The target is a GFA family protein from Rhizobiaceae.

Target sequence: MKKTYHGSCHCGAIRYECVLDFDEGLRRCNCSFCRRTRMLKTFTKREDFKLLSGGDHLVSYRADTSGWPVGDVDHYFCKRCGIRPFSRGYLKDFMGHFYCINAGTLDDVSEEEFSAAPVIYENGLADDFFNPPPENLRAHL

Starting binder sequence: MKYLRKYGEEAAPFYFKLTVLLQRNGKLATKEDLERFEEALKVLKKNREEGEKALEKLFEYVLSR

Predicted starting complex, target first:
């Protein structure tokens, strides 16, 4: 079920709202970037996301070697506390313009909602987004 | 995710549902699953009701196999 949620970085400088449906899953990937960030990912469309404050605290990173096309995804971090609340990007012929939300930065998700959400594993090391990695490649998930 | 960029702008919610269905039921995606998924999304572009029926049949098939 779709609901509006509010999120923030740790220091509170960056605040946002977005519409999410947790039945679509919280996703963990074993690729190089996701291994380091350790986030549970969920996705929303650009029109379902709004930055409320803290745009001057956003620092962006574009990875050359991620599973994302070069130049198509910006990963954002708070310049003060280092927490990455979201990424934004464009996936032609799949989702269009989107935000990828770090679910750990959502402030108003109940424990019941969070624990009920499916957790889906992705094998980004093998570029396989339909099947989970084998068990021995899930240590960082 | 490069190969996901062929299914169409409406594909993501159905992709999310398919992957949730597969993993919650301990199933791997087969070649047939992916072929039926791609074909259903082509139908969805032309006729939403018929495409949704095809996607639901795919989900039932995945659960039953």
């Amino acid at each position: 079920m779709k609901k509006t949620y509010h999120g923030s970085c740790h220091c509170g400088a960056i605040r946002y709202e977005c519409v999410l449906d947790f039945d679509e899953g919280l996703r963990r990937c074993n690729c190089s970037f996701c291994r380091r960030t350790r986030m549970l990912k969920t996705f929303t469309k650009r029109e379902d996301f709004k930055l409320l404050s803290g745009g001057d605290h956003l620092v962006s990173y574009r990875a050359d070697t991620s599973g994302w096309p070069v130049g198509d995804v910006d990963h954002y971090f708070c310049k003060r506390c280092g927490i990455r609340p979201f990424s934004r990007g464009y996936l032609k012929d799949f989702m269009g313009h989107f935000y990828c939300i770090n679910a750990g930065t959502l402030d108003d998700v109940s424990e019941e909602e969070f624990s009920a959400a499916p957790v889906i594993y992705e094998n980004g090391l093998a570029d396989d987004f339909f099947n989970p990695p084998p068990e021995n490649l899930r240590a960082h998930l | 995710m490069k190969y996901l960029r062929k299914y169409g702008e409406e594909a993501a919610p159905f992709y999310f549902k398919l992957t949730v269905l597969l993993q919650r039921n301990g199933k791997l995606a087969t070649k047939e699953d992916l072929e039926r998924f791609e074909e259903a999304l082509k139908v969805l572009k032309k006729n939403r009701e018929e495409g949704e029926k095809a996607l639901e049949k795919l989900f039932e098939y995945v659960l039953s196999r």

All structures and binding changes described here are computational predictions, not measurements.

The first round combines Y3S, R5E and A29V in the binder, for a predicted gain. In the N-terminal loop, S3 keeps the tyrosine's hydrogen bond to the backbone of target D127 but gives up its contacts with F129 and F130. E5 trades the arginine's salt bridge with target D72 for a hydrogen bond to the backbone of K92. In a later loop, V29 adds nonpolar contact with target F130 and retains a backbone bond to N131. No swap can be credited alone, and all three enter the parent sequence, the best design so far.

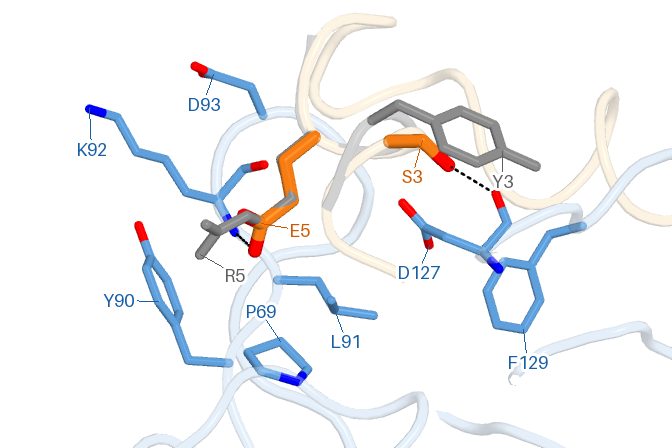
R5E and Y3S near target K92 and D127, with old side chains in gray, new ones in orange and target residues in blue. Here and below, any dashes link polar atoms that lie close in one sampled model; the text goes by what most predictions agree on, which may be fewer bonds.

The next round makes the swap L4A, and the modelled interface deteriorates sharply. Binder L4 lies against target F94, F129 and F130, whereas alanine reaches only F94. Binder M1 and E5 also lose contact with target L91. The leucine probably anchors the loop by filling a space among aromatic rings that a methyl group cannot span, and it stays.

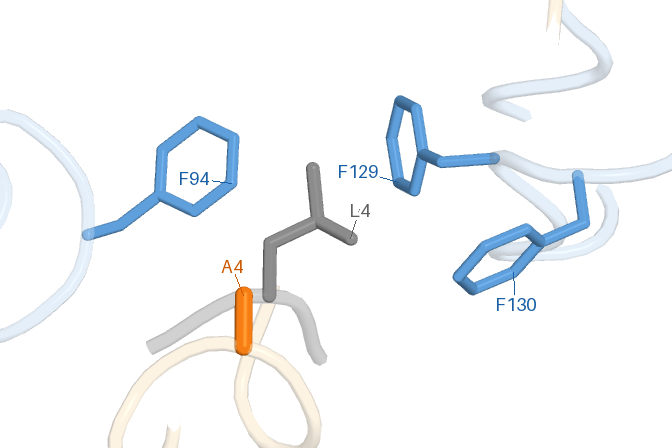
L4A beside target F94, F129 and F130.

With G8R, Q23V and V29Q, the binder is predicted to bind far worse. No reliable pose emerges, so the new contacts are unknown. In the parent, G8 bonds backbone to backbone with target D93, V29 rests on F130 and N131, and Q23, in the first helix, hydrogen-bonds to the backbone of target Y121. Valine cannot make that side-chain bond, but any of the swaps could be responsible.

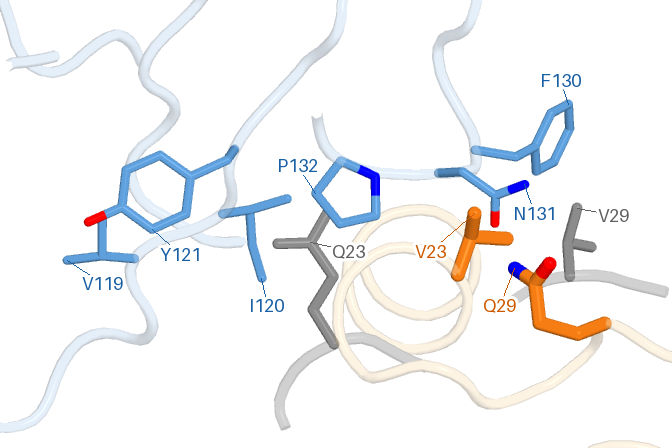
Q23V and V29Q near target I120, Y121, F130 and N131, with the variant laid onto the earlier design's pose.

E10V on its own brings a large predicted loss. Binder E10 only grazes target F94, and valine makes no lasting contact, so the direct contacts do not explain the result. Elsewhere, binder M1 and K6 lose backbone bonds to target G67 and D93. A β-branched residue just before the first helix may change how the loop lies.

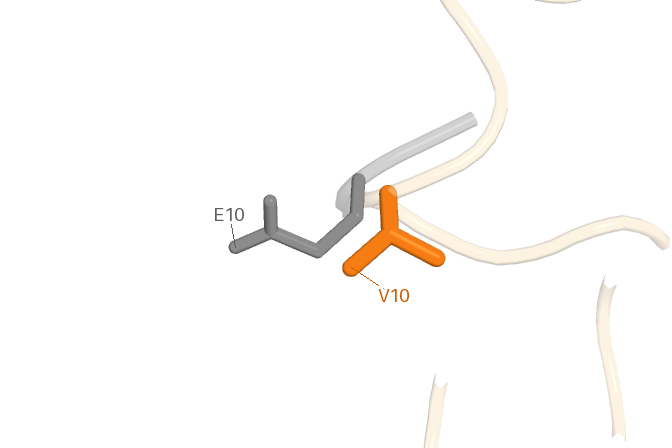
E10V, with no target residue near enough to be drawn.

The following round joins G8Y, L28A and F37I and is predicted to be highly damaging. Y8 loses glycine's backbone bond to target D93, and A28 scarcely reaches N131, where leucine had rested. I37, in the second helix, still meets target F130. Binder E9 gains a salt bridge with target K45, but L4 comes away from F130. The loop seems to shift, perhaps because tyrosine cannot follow glycine's backbone path, although the swaps are not tested separately.

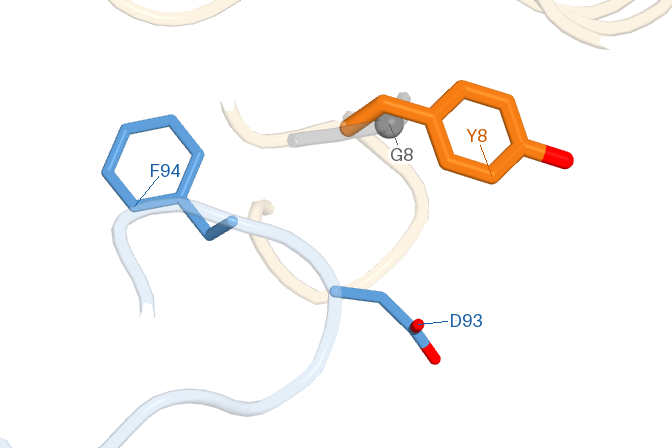
G8Y next to target D93 and F94.

The binder carrying E9I is predicted to bind worse. The swap removes a negative charge close to target D93, and isoleucine adds a backbone bond to that residue and contact with M95. These look favorable, but binder M1 and K6 lose their backbone bonds to the target, and E5 moves close to the charge of D93. The local benefit appears to be outweighed by rearrangement along the loop, so E9 remains.

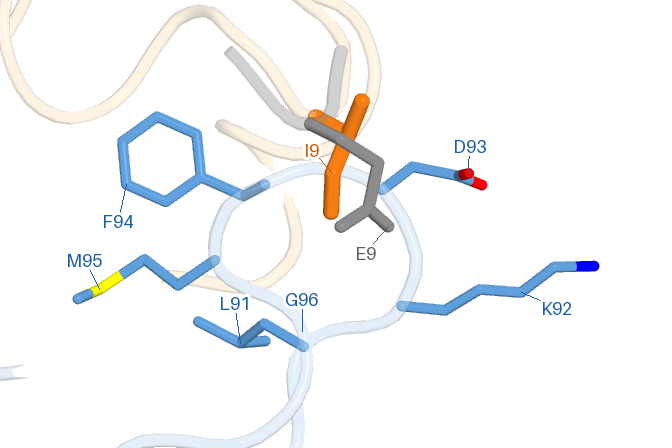
E9I alongside target D93, F94 and M95.

L4I, K6H and Q23F together produce a steep predicted loss. I4 touches the same target phenylalanines as leucine, but H6 loses the backbone bond to target D93. F23 keeps contact with target I120 while giving up Y121 and P132, and its ring cannot replace the hydrogen bond from glutamine's amide. These lost polar contacts are plausible causes, even though binder G8 and A12 gain backbone bonds to target F94.

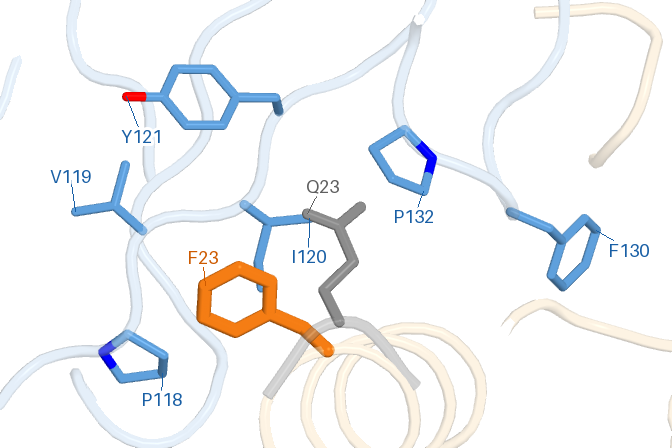
Q23F near target I120, Y121 and P132.

After E5R, Y7E and P13M, the modelled interface deteriorates greatly. R5 leaves target L91 and K92 for a salt bridge with E47. E7 loses both the tyrosine's contact with target F130 and its backbone bond to D93, while position 13 remains marginal to the interface. With binder L4 also parting from target F94, the loop appears displaced, and the new salt bridge does not compensate.

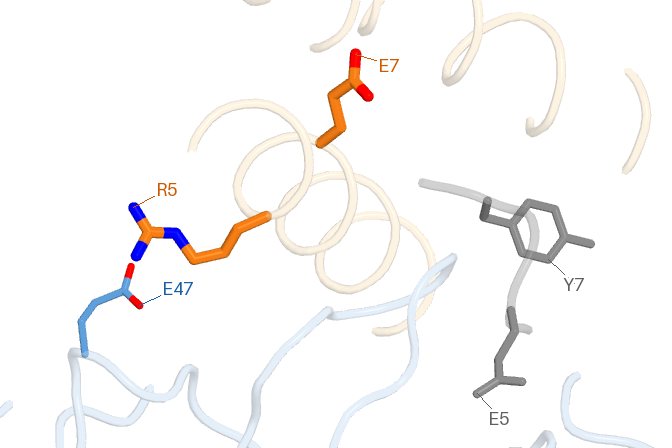
E5R and Y7E with target E47, the old binder laid onto the new pose.

A round of S3K, E9P and A11L is predicted to bind much worse. K3 lacks serine's hydrogen bond to target D127. P9 gains contact with target F94 and M95, but L11, at the start of the first helix, loses the contact alanine had with F94. Binder E5 also lets go of target K92. Larger or more rigid residues may fit this stretch poorly, though their separate effects are unresolved here.

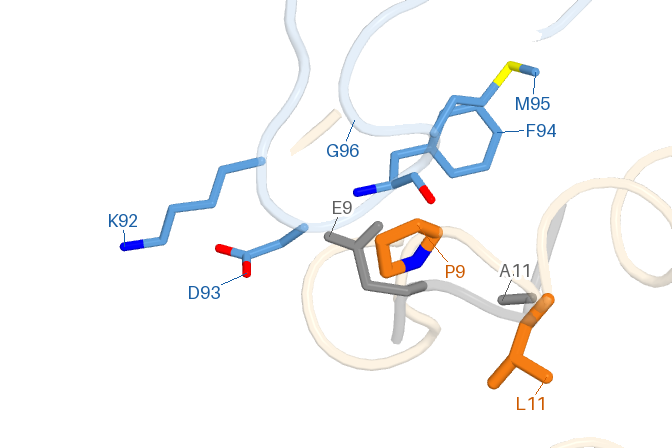
E9P and A11L near target D93, F94 and M95.

The swap E5D is predicted to be advantageous. Where glutamate hydrogen-bonds to the backbone of target K92, aspartate engages the backbone of K92, D93 and F94. Binder G8 gains a backbone bond to target F94, M1 gains contact with the same residue, and S3 now bonds to the side chain of D127, although M1 loses its bond to G67. The shorter side chain probably places its carboxylate where the target loop's backbone NH groups can converge on it, offsetting the nearby charge of D93. D5 joins the parent sequence.

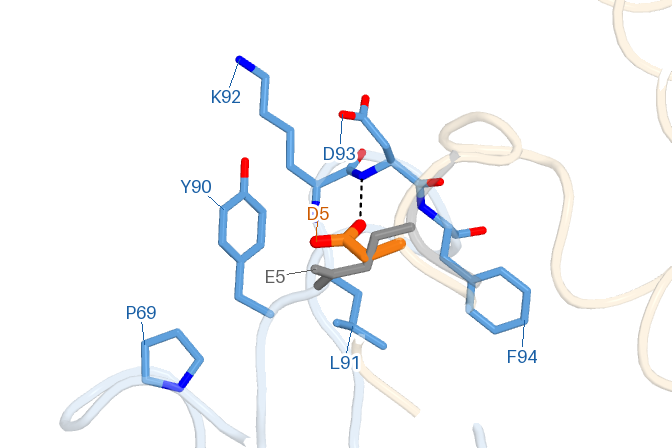
E5D against target L91, K92, D93 and F94.

E9G gives a predicted loss against this new parent. Neither glutamate nor glycine does more than brush the target around D93 to M95. However, binder G8 and A11 lose their backbone bonds to target F94, and K2 leaves P69. Glycine may loosen the approach to the helix. Since isoleucine also fares worse, E9 seems to matter through the loop's shape more than through direct contact.

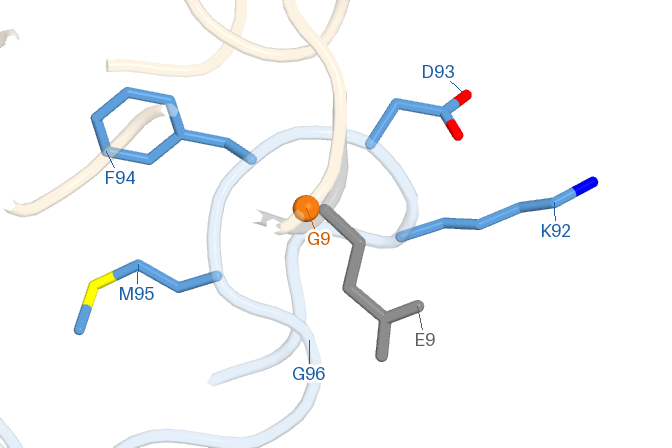
E9G beside the target stretch from K92 to G96.

With K2R, D5R and F16M, the modelled interface deteriorates. R2 exchanges contact with target P69 for a backbone bond to D127, and M16 preserves the phenylalanine's contacts with target E24, R27 and F43. R5 lies against target P69 and L91 but makes none of aspartate's hydrogen bonds to the K92 to F94 backbone. That is the likeliest cause, as arginine cannot accept such bonds, but the other swaps may contribute.

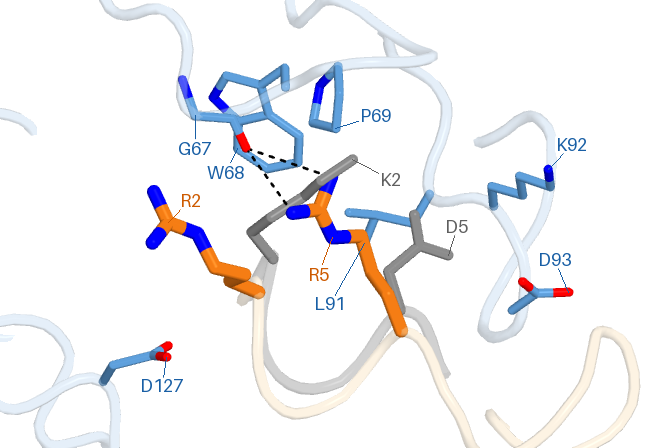
D5R and K2R near target P69, L91, K92, D93 and D127.

A11M is predicted to be damaging. Binder A11 both touches target F94 and bonds to its backbone. Methionine keeps the touch but loses the bond, and binder G8 loses its own bond to F94. Although E9 and F16 gain contacts with the target, the longer side chain probably hinders the close approach of the backbones.

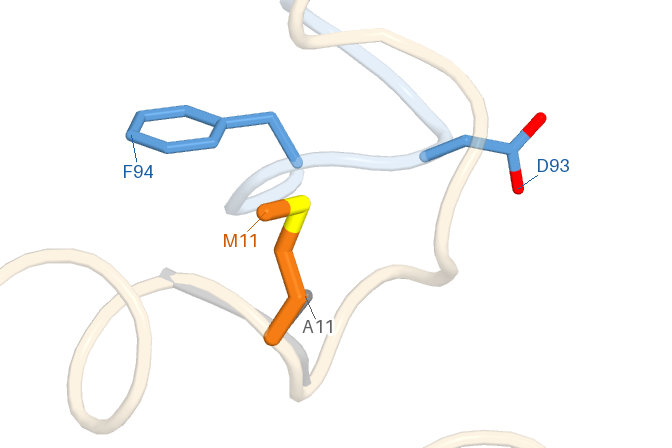
A11M next to target D93 and F94.

The combination E9D, Y15E and R24K is predicted to bind far worse, and its pose is too uncertain to assign contacts. In the parent, E9 is peripheral and R24 rests on target P118, while Y15 lies against F94, F129 and F130 and hydrogen-bonds to the F129 backbone. Putting a carboxylate in place of that ring among nonpolar residues is the most suspect change, though it is not isolated.

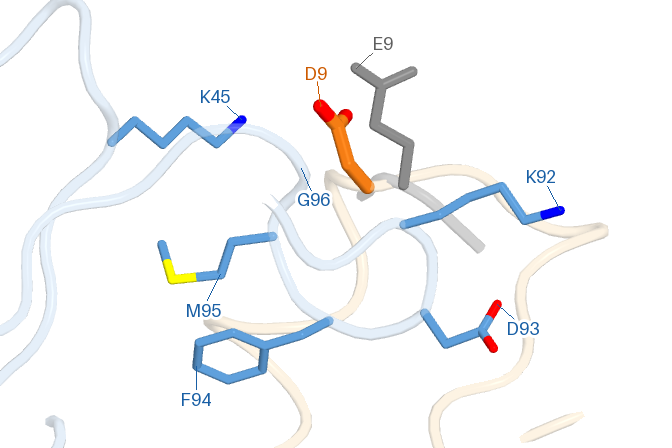
E9D near target K45 and the stretch from K92 to G96.

A11L, now tried alone, brings a large predicted loss. Leucine keeps alanine's contact and backbone bond with target F94, but binder D5 and G8 lose their bonds to F94, and K6 loses its bond to D93. As with methionine, extra bulk at position 11 seems to disturb the neighboring hydrogen bonds, so alanine is retained.

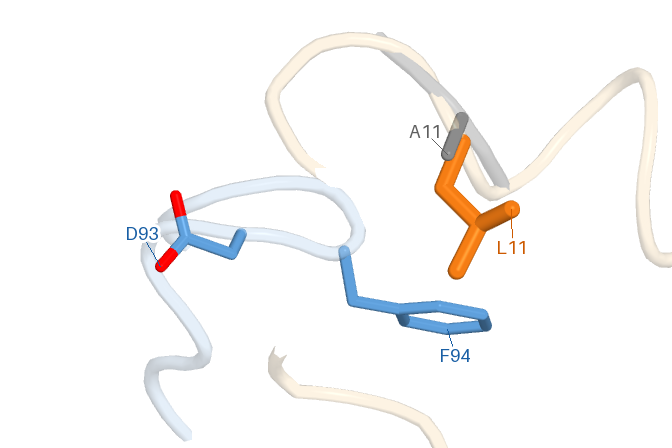
A11L next to target D93 and F94.

A round with L4M, F16V and Q23E is predicted to be severely damaging and yields no dependable pose. Each swap alters an established contact: binder L4 with the target phenylalanines, F16 with target E24, R27 and F43, and Q23 with the Y121 backbone. Valine has less reach than phenylalanine, and glutamate lacks glutamine's hydrogen-bond donor, but the blame cannot be apportioned.

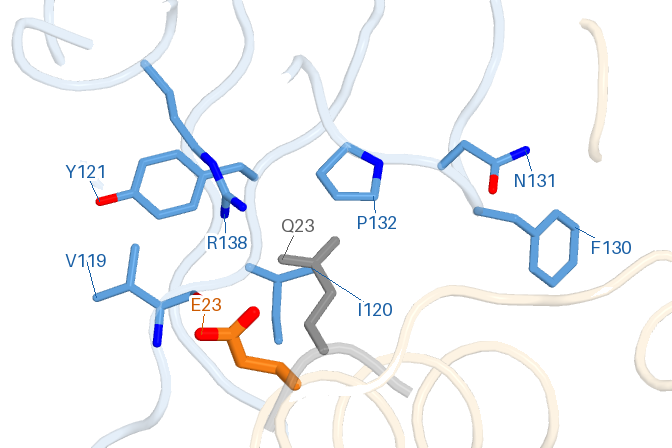
Q23E near target I120, Y121 and P132.

The best design overall is the parent sequence established by E5D. It differs from the start by Y3S, R5D and A29V, has a confidently modelled interface and is predicted to bind far better.

Final binder sequence: MKSLDKYGEEAAPFYFKLTVLLQRNGKLVTKEDLERFEEALKVLKKNREEGEKALEKLFEYVLSR

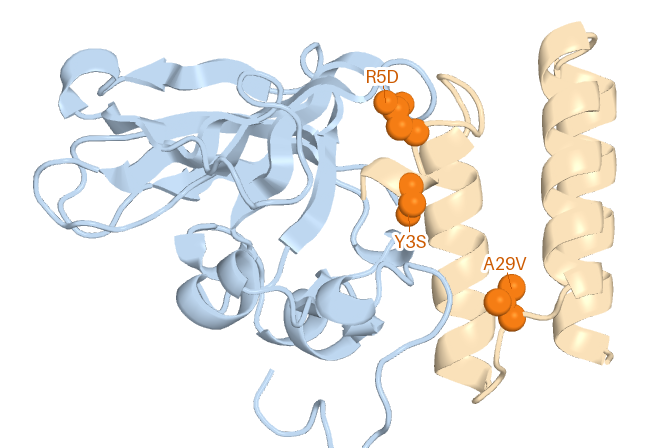
The whole final complex, with the target in pale blue, the binder in pale orange and side chains that differ from the start as orange spheres.

The predictions favor a binder that covers target F94, F129 and F130 with nonpolar side chains while hydrogen-bonding to the backbone from K92 to F94. Single swaps give the firmest guidance: leucine over alanine at binder position 4, aspartate over glutamate at 5, and a small alanine at 11. They also favor keeping E9 and E10, although these hardly touch the target.

Support for other positions comes from combined swaps or contacts alone. It points to a small hydrogen-bonding residue at 3, glycine at 8, tyrosines at 7 and 15, a large nonpolar residue at 16, and glutamine at 23 for the backbone of target Y121. Binder L18, T19, V29, L34 and F37 complete the cover of target F130. The changes to avoid are shrinking L4, adding bulk at 11, probably returning arginine to 5, and any swap that buys a local contact at the expense of the loop's hydrogen bonds to target D93 and F94.